# Antibody Fv variants against a Bacteroidota acyl-CoA-binding protein

The target is an acyl-CoA-binding protein from Bacteroidota. The site addressed by the antibody Fv spans several helices and their adjoining loops.

Target sequence: MELQELFEQAVAGTKTLTEKPDNETLLKLYSLYKQATEGDNAESGPSNPFDFVAKFKHEAWDKLKGTSREEAMEKYIALVNVLKGQ

Starting Fv sequences: VH: QVQLVQSGAEVKKPGASVKVSCKAFGYVFFFHDIHWVRQAPGQGLEWVGWISYILSLTRYAQKFQGRVTMTRDTSISTAYMELSRLRSDDTAVYYCARGNDRTKGALDSWGQGTMVTVSS VL: DIQMTQSPSSVSASVGDRVTIACQASQYISNYLNWYQQRPGKAPQLLIYAASNLQSGVPSRFSGSGSGTDFTLTINSLQPEDFATYYCQQNYYPPWTFGGGTKLEIK

In silico complex, binder last:
Amino acid sequence: MELQELFEQAVAGTKTLTEKPDNETLLKLYSLYKQATEGDNAESGPSNPFDFVAKFKHEAWDKLKGTSREEAMEKYIALVNVLKGQ
Amino acid sequence: QVQLVQSGAEVKKPGASVKVSCKAFGYVFFFHDIHWVRQAPGQGLEWVGWISYILSLTRYAQKFQGRVTMTRDTSISTAYMELSRLRSDDTAVYYCARGNDRTKGALDSWGQGTMVTVSS
Amino acid sequence: DIQMTQSPSSVSASVGDRVTIACQASQYISNYLNWYQQRPGKAPQLLIYAASNLQSGVPSRFSGSGSGTDFTLTINSLQPEDFATYYCQQNYYPPWTFGGGTKLEIK
């Protein structure tokens, strides 16, 4: 099975999580998803300081700058597999 | 693609409560905020509140504080808005809408609306 | 709360005209200003986000401008399908308030 197909399966698999992951894990899932699908964060500077969710999402994605799309897919798949094994 | 499907129209008496559902399709529900916006007949749009899964945050417009509760069930990709102690001036179409980071938090997908009628 | 004031409340124009709609915030909102179109009996649809960015699928005759407190939506070469009500919304500081709307009528 190709990496792209495994990644798409992992994305669909997040719907089967019965317990909410903690905020740090959710931000990691989000950032890896964005890096895998869109590459480096092209937004300059932080998001709106009064929208804390948007701010933390932007910062988490920005930390992955330079990670290849393929590496981000692999890390996303691994994280989802860990969460399903819980 | 992206779709928000809301529960059907409701008719309620003053003092009752209503719970509207909003089921999401075509995107990763965990990653996006859901807003609720209402529109009284012949009137403009009024922001009711917002729920975010990340950070476990809710925020309501002051006029609804104490009467509205926004919740979600991520296992079925569904958001809920419950409004209690209904009054006739709560008669409106209630929309759910998705905030998207790609549009800097703008509401880029809207449900079809749920008419809530409060009459004695 | 940030109050959003739209003007005019209604406007009549002919097909082919250029129409501008103003939106003013009661305090600074940077470029966190969105425009929505609502056709009769339908849910609103996003037209413009962050003051000037055109949403995917929106015709290029729509444009937005402004920053800070004063914003405009412009429709160049008005078409019959542009008959609708237009709302601005700020999403800088909660609550994410809407303007009162501008009803556009085609002569």

Antibody residues are marked HC (heavy chain) or LC (light chain), and unmarked residues belong to the target. Numbering runs sequentially along each chain. The helical part of the site includes Leu26, Leu29, Tyr30, Tyr33, Glu38, Val53 and Lys57, while loops supply Lys20, Asn48 and Phe50.

All structures and binding effects here come from calculation rather than experiment. Each mutant is compared with the baseline, the best design up to that point, beginning with the starting Fv.

## 1. HC Ser56Leu

HC Ser56Leu is predicted to be damaging. The serine, in CDR-H2, hydrogen-bonds to Lys20, which a leucine side chain cannot do. Losing a polar partner for the lysine may explain the result, but the mutant cannot be placed reliably on the target. The baseline is unchanged.

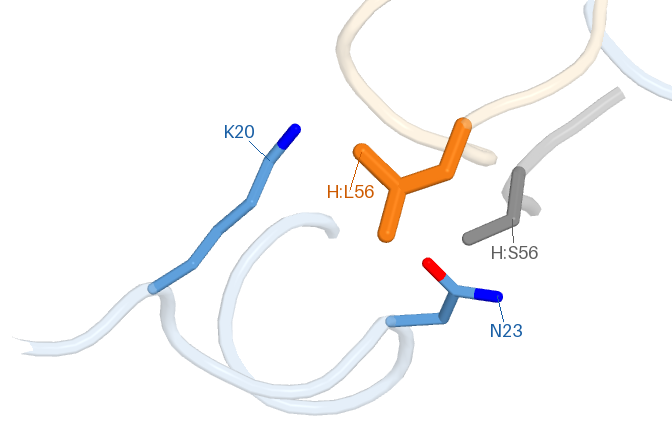
HC Ser56Leu beside target Lys20 and Asn23, with the old side chain in gray, the new one in orange and target residues in blue. Only one of the repeated predictions is pictured each time, with dashes for its possible hydrogen bonds; a bond that most other predictions lack is treated as absent in the text.

## 2. HC Val28Gly + LC Tyr32Gly

The calculation disfavors HC Val28Gly + LC Tyr32Gly. In the baseline, HC Val28 in CDR-H1 rests against Tyr33, and LC Tyr32 in CDR-L1 lies against Asn48 and hydrogen-bonds to its backbone. Glycine removes both side chains and may loosen both loops. The mutant's pose is uncertain and the two effects cannot be separated. Neither mutation is kept.

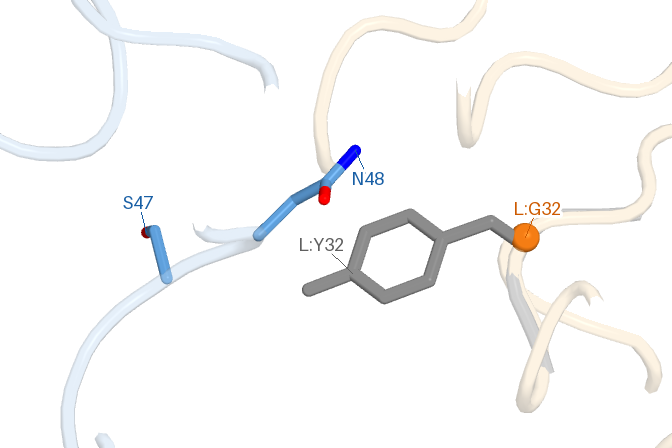
LC Tyr32Gly near target Ser47 and Asn48, with the mutant superimposed on the baseline pose.

## 3. HC Phe30Leu + HC Phe31Tyr + HC Ile54Leu

With HC Phe30Leu + HC Phe31Tyr + HC Ile54Leu, the modelled interaction gets stronger. In CDR-H1, HC Tyr31 preserves the phenylalanine's contacts with Leu29, Tyr30 and Tyr33 and its backbone hydrogen bond to Lys57. It also reaches Tyr76 and hydrogen-bonds to it. HC residue 30 shifts from Thr14 to Leu26, while HC residue 54 in CDR-H2 trades Leu27 for Leu26 and stays against Lys57. HC Val28 gains contact with Val11.

Adding a hydroxyl while keeping the aromatic ring is a plausible benefit, although no mutant isolates it. All three mutations enter the baseline.

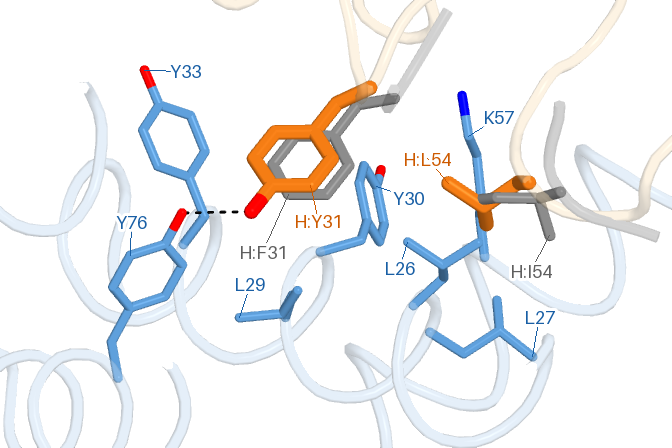
HC Phe31Tyr + HC Ile54Leu among target Leu26, Leu27, Leu29, Tyr30, Tyr33, Lys57 and Tyr76.

## 4. LC Tyr92Asn

LC Tyr92Asn is expected to reduce affinity and is not retained. The CDR-L3 tyrosine lies against Asn48 and Phe50. Asparagine keeps the backbone hydrogen bond to Asn48 but loses that packing, suggesting that this target loop suits a broad ring better than a small amide. Elsewhere, HC Tyr31 loses its packing against Tyr76.

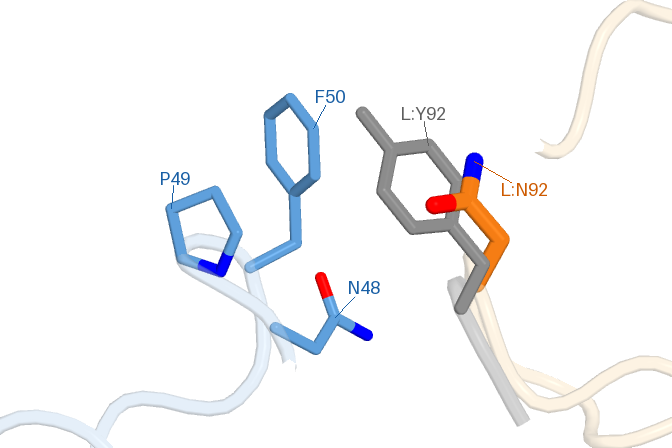
LC Tyr92Asn beside target Asn48, Pro49 and Phe50.

## 5. HC Leu30Ile

HC Leu30Ile is predicted to be advantageous and joins the baseline. The leucine contacts Leu26, whereas the isoleucine only grazes Thr14. These contacts do not explain the gain.

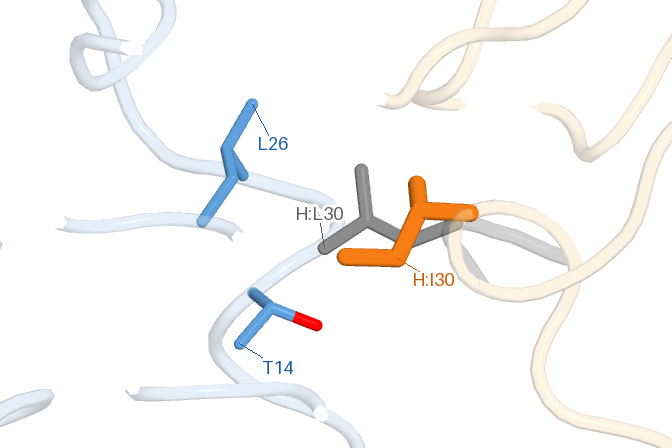
HC Leu30Ile with target Thr14 and Leu26.

## 6. LC Tyr92Asn

On the baseline that now carries HC Ile30, LC Tyr92Asn is again disfavored by the calculation. The backbone hydrogen bond to Asn48 survives, and the ring's contacts with Asn48 and Phe50 disappear. LC Tyr32 gains contact with Ser47 and a hydrogen bond to its backbone, but this apparently does not compensate. LC Tyr92 stays.

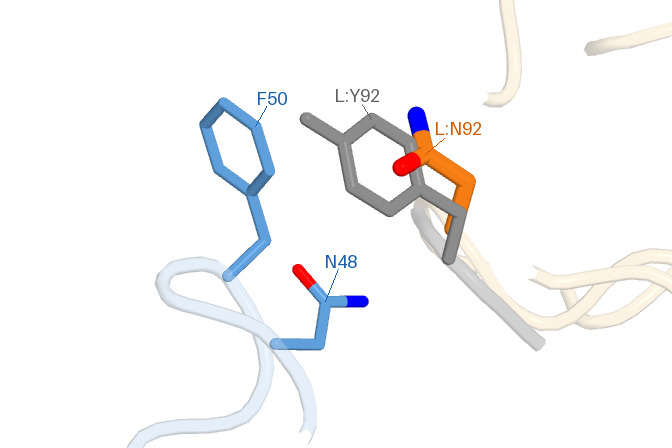
LC Tyr92Asn next to target Asn48 and Phe50.

## 7. HC Asp101Leu

HC Asp101Leu is predicted to be severely damaging. In the baseline, this CDR-H3 aspartate hydrogen-bonds to Tyr30 and forms a salt bridge with Lys34; in the starting model its salt-bridge partner is Lys57. Leucine has a similar branched shape but can make neither interaction, so the carboxylate probably matters in this lysine-flanked region. No dependable pose emerges for the mutant, and the aspartate is kept.

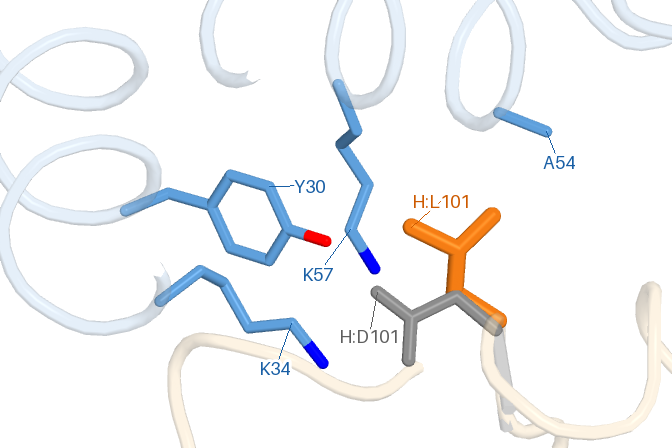
HC Asp101Leu, overlaid on the baseline pose, with target Tyr30, Lys34, Ala54 and Lys57.

## 8. HC Tyr31Glu + HC Tyr53Gly

HC Tyr31Glu + HC Tyr53Gly weakens the modelled interaction. The glutamate gives up the ring's contacts with Leu29, Tyr30 and Tyr33 and the hydrogen bond to Tyr76. It gains a salt bridge with Lys34 but sits near the similarly charged Glu38. In CDR-H2, HC Tyr53 contacts Lys20 and Leu26, whereas glycine has no consistent partner.

Neighboring contacts also shift, with HC Val28 leaving Val11 and HC Leu55 exchanging Phe56 for Leu27. Lost aromatic packing at HC position 31 is a likely contributor, though it is not tested alone. The baseline stands.

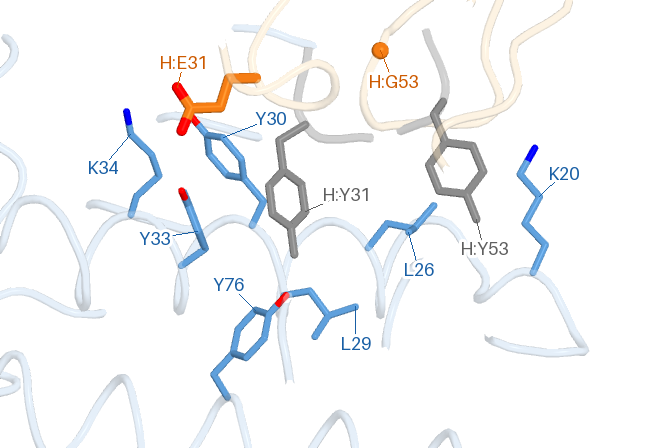
HC Tyr31Glu + HC Tyr53Gly with target Lys20, Leu26, Leu29, Tyr30, Tyr33, Lys34 and Tyr76.

## 9. HC Leu55Asn + LC Asn91Thr

HC Leu55Asn + LC Asn91Thr is expected to lower affinity, and neither mutation is carried forward. HC Leu55 in CDR-H2 nestles against Asn23, Val53 and Phe56. Asparagine keeps the backbone hydrogen bond to Asn23 and adds a bond to the backbone of Pro21, but loses the packing. Nearby, HC Tyr53 moves from Lys20 toward Tyr30 and Lys57.

In CDR-L3, LC Thr91 preserves the backbone hydrogen bond to Asn48. The contacts thus point toward lost hydrophobic packing in CDR-H2, without excluding a light-chain cost.

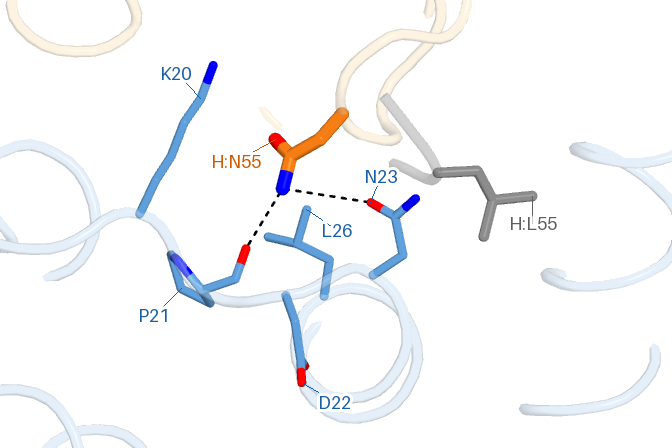
HC Leu55Asn near target Lys20, Pro21, Asp22, Asn23 and Leu26, with the baseline Fv superimposed on the mutant pose.

## 10. HC Tyr53Ile

HC Tyr53Ile is favored by the calculation and becomes part of the baseline. The tyrosine touches Lys20 and Leu26 and makes a backbone hydrogen bond to Lys20, while isoleucine makes no persistent contact. HC Leu55 gains Leu26 but loses Phe56 and its backbone bond to Asn23, and HC Leu54 leaves Lys57. The loop may settle more comfortably, but the contacts alone do not account for the improvement.

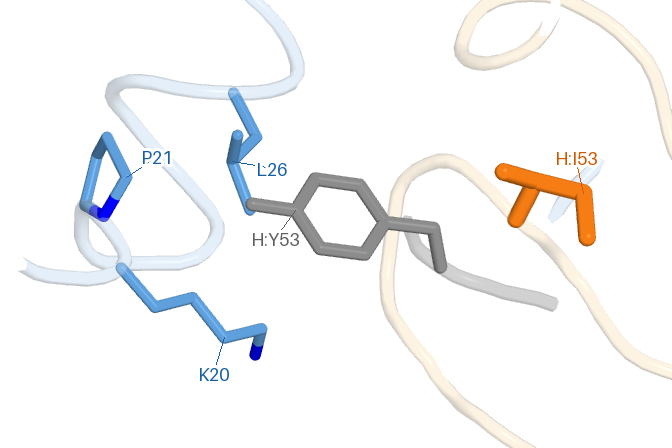
HC Tyr53Ile beside target Lys20, Pro21 and Leu26.

## 11. HC Trp50Tyr + LC Tyr32Glu

With HC Trp50Tyr + LC Tyr32Glu, the modelled interaction gets weaker. HC Trp50 in CDR-H2 rests on Val53, whereas the smaller tyrosine only brushes Asp51 and Val53. LC Glu32 stays against Asn48 without the hydrogen bond to its backbone, and LC Tyr92 loses its packing there. New contacts of HC Ser52 with Val53 and LC Trp96 with Asp51 seem insufficient to offset these losses. Either mutation could be responsible, and both are dropped.

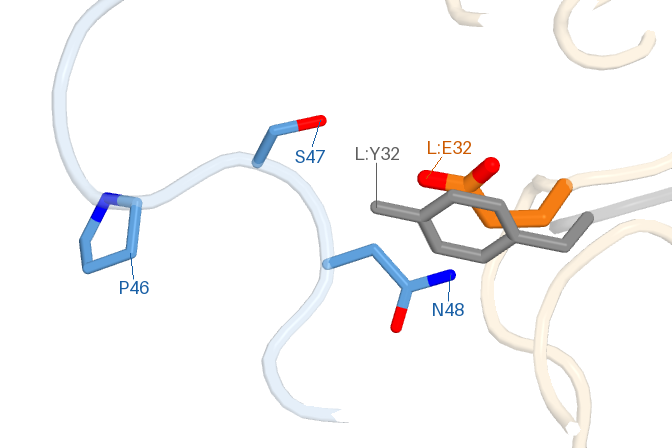
LC Tyr32Glu with target Pro46, Ser47 and Asn48.

## 12. HC Trp50Val + LC Tyr32Ala + LC Tyr92Asn

HC Trp50Val + LC Tyr32Ala + LC Tyr92Asn is expected to reduce affinity sharply. HC Val50 no longer reaches Val53. Both light-chain positions lose their hydrogen bonds to Asn48 and make only glancing contact with its loop. HC Asp33 also comes close to Asp51, a possible repulsion. Removing three aromatic side chains probably strips much of the support from this side of the interface, although only LC Tyr92Asn is examined separately. The baseline is retained.

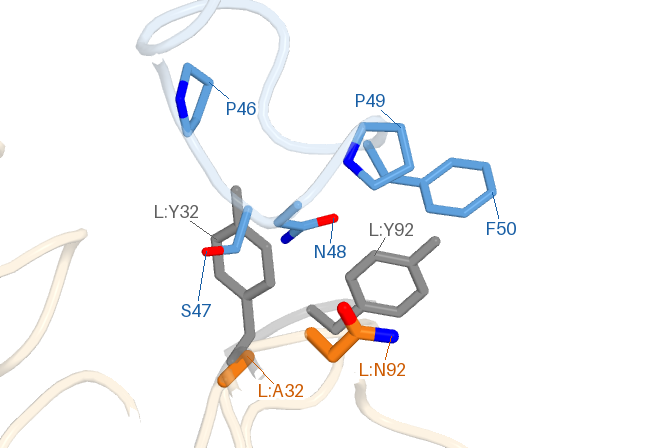
LC Tyr92Asn + LC Tyr32Ala along target Pro46, Ser47, Asn48, Pro49 and Phe50.

## 13. HC Ile30Leu + HC Ser56Asp

HC Ile30Leu + HC Ser56Asp is expected to enhance affinity, and both mutations pass into the baseline. Before and after, HC residue 30 only skims Thr14 and HC residue 56 only skims Lys20, so the contacts offer no clear explanation. Aspartate may attract the lysine at a distance. That would fit the preference for isoleucine over leucine at HC position 30 in mutant 5, but the background differs and the aspartate is not introduced alone.

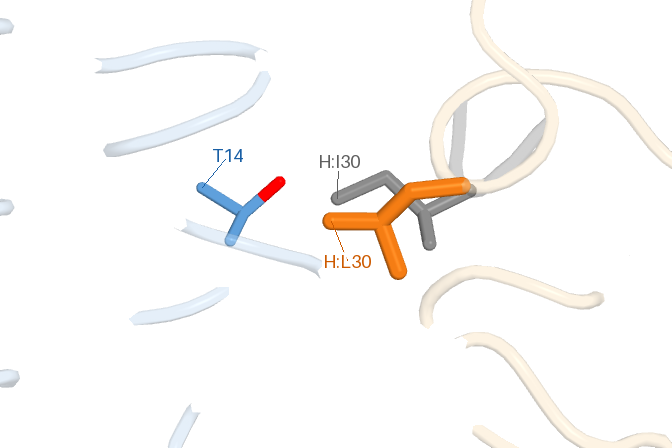
HC Ile30Leu near target Thr14.

## 14. HC Asp56Glu

HC Asp56Glu is predicted to be tolerated, with essentially no change. The longer side chain turns a marginal contact with Lys20 into a salt bridge. The cost of ordering and desolvating flexible charged groups may cancel the benefit. The baseline keeps aspartate.

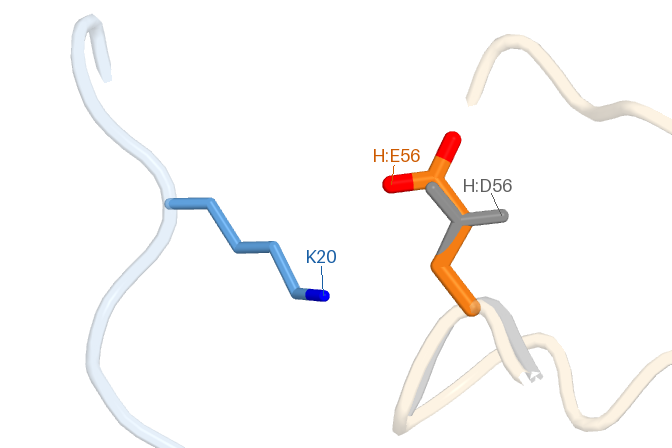
HC Asp56Glu beside target Lys20.

## 15. HC Leu57Trp

HC Leu57Trp leaves the modelled interaction about as strong as before. The CDR-H2 leucine makes only faint contact with Val53, while tryptophan lies against both Val53 and Phe56. The added contact brings no evident predicted advantage, and leucine is retained.

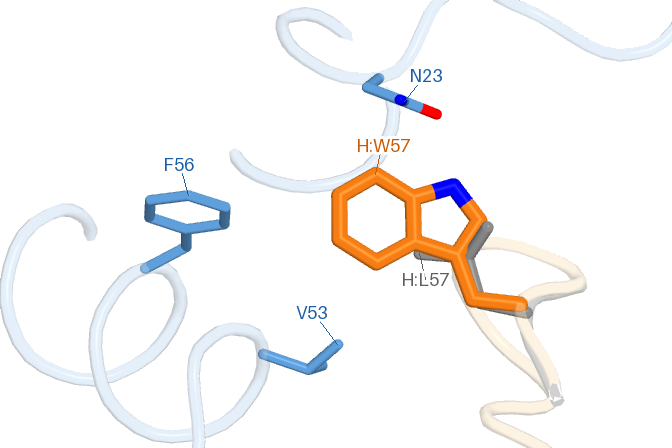
HC Leu57Trp with target Asn23, Val53 and Phe56.

## The resulting design and the target's preferences

Mutant 13 is the best design overall, with a confidently modelled interface and a predicted interaction far more favorable than that of the starting Fv. It differs from the start by HC Phe30Leu + HC Phe31Tyr + HC Tyr53Ile + HC Ile54Leu + HC Ser56Asp.

Final Fv sequences: VH: QVQLVQSGAEVKKPGASVKVSCKAFGYVFLYHDIHWVRQAPGQGLEWVGWISILLDLTRYAQKFQGRVTMTRDTSISTAYMELSRLRSDDTAVYYCARGNDRTKGALDSWGQGTMVTVSS VL: DIQMTQSPSSVSASVGDRVTIACQASQYISNYLNWYQQRPGKAPQLLIYAASNLQSGVPSRFSGSGSGTDFTLTINSLQPEDFATYYCQQNYYPPWTFGGGTKLEIK

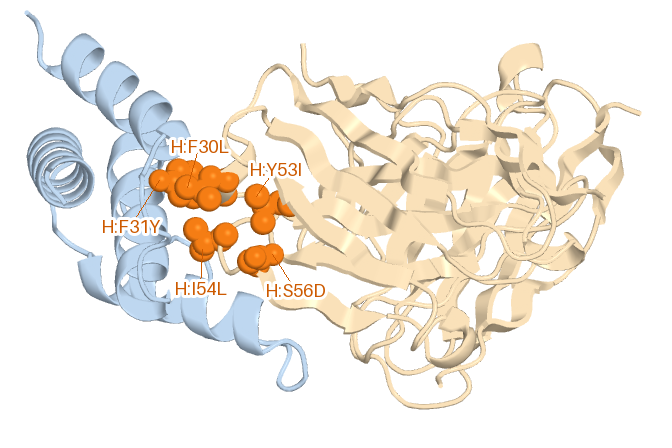
The whole final complex, with the target in pale blue, the Fv in pale orange and side chains that differ from the start as orange spheres.

On the helices, the predictions favor hydrophobic packing combined with well-placed polar groups. HC Tyr31 sets an aromatic ring against Leu29, Tyr30 and Tyr33 and hydrogen-bonds to Tyr76. The aliphatic HC Val28 meets Val11 and Tyr33, while HC Leu54 and HC Leu55 together cover Leu26, Tyr30 and Val53. The strongest single-mutation evidence supports the carboxylate of HC Asp101, which engages Tyr30 and Lys57 in the final model. HC Arg102 pairs with Glu38, although it is never varied.

From Asn48 to Val53, the predictions favor large aromatic side chains: LC Tyr92 most clearly, and LC Tyr32 and HC Trp50 on the evidence of combined mutants. Near Lys20, they prefer isoleucine to tyrosine at HC position 53 and a polar or acidic residue to leucine at HC position 56.

The calculations argue against replacing the CDR-H3 aspartate with a hydrophobic residue, and against designs that shrink these anchoring aromatics or make HC Leu55 polar. An extra salt bridge or a larger ring at HC positions 56 and 57, respectively, is not enough to improve predicted affinity.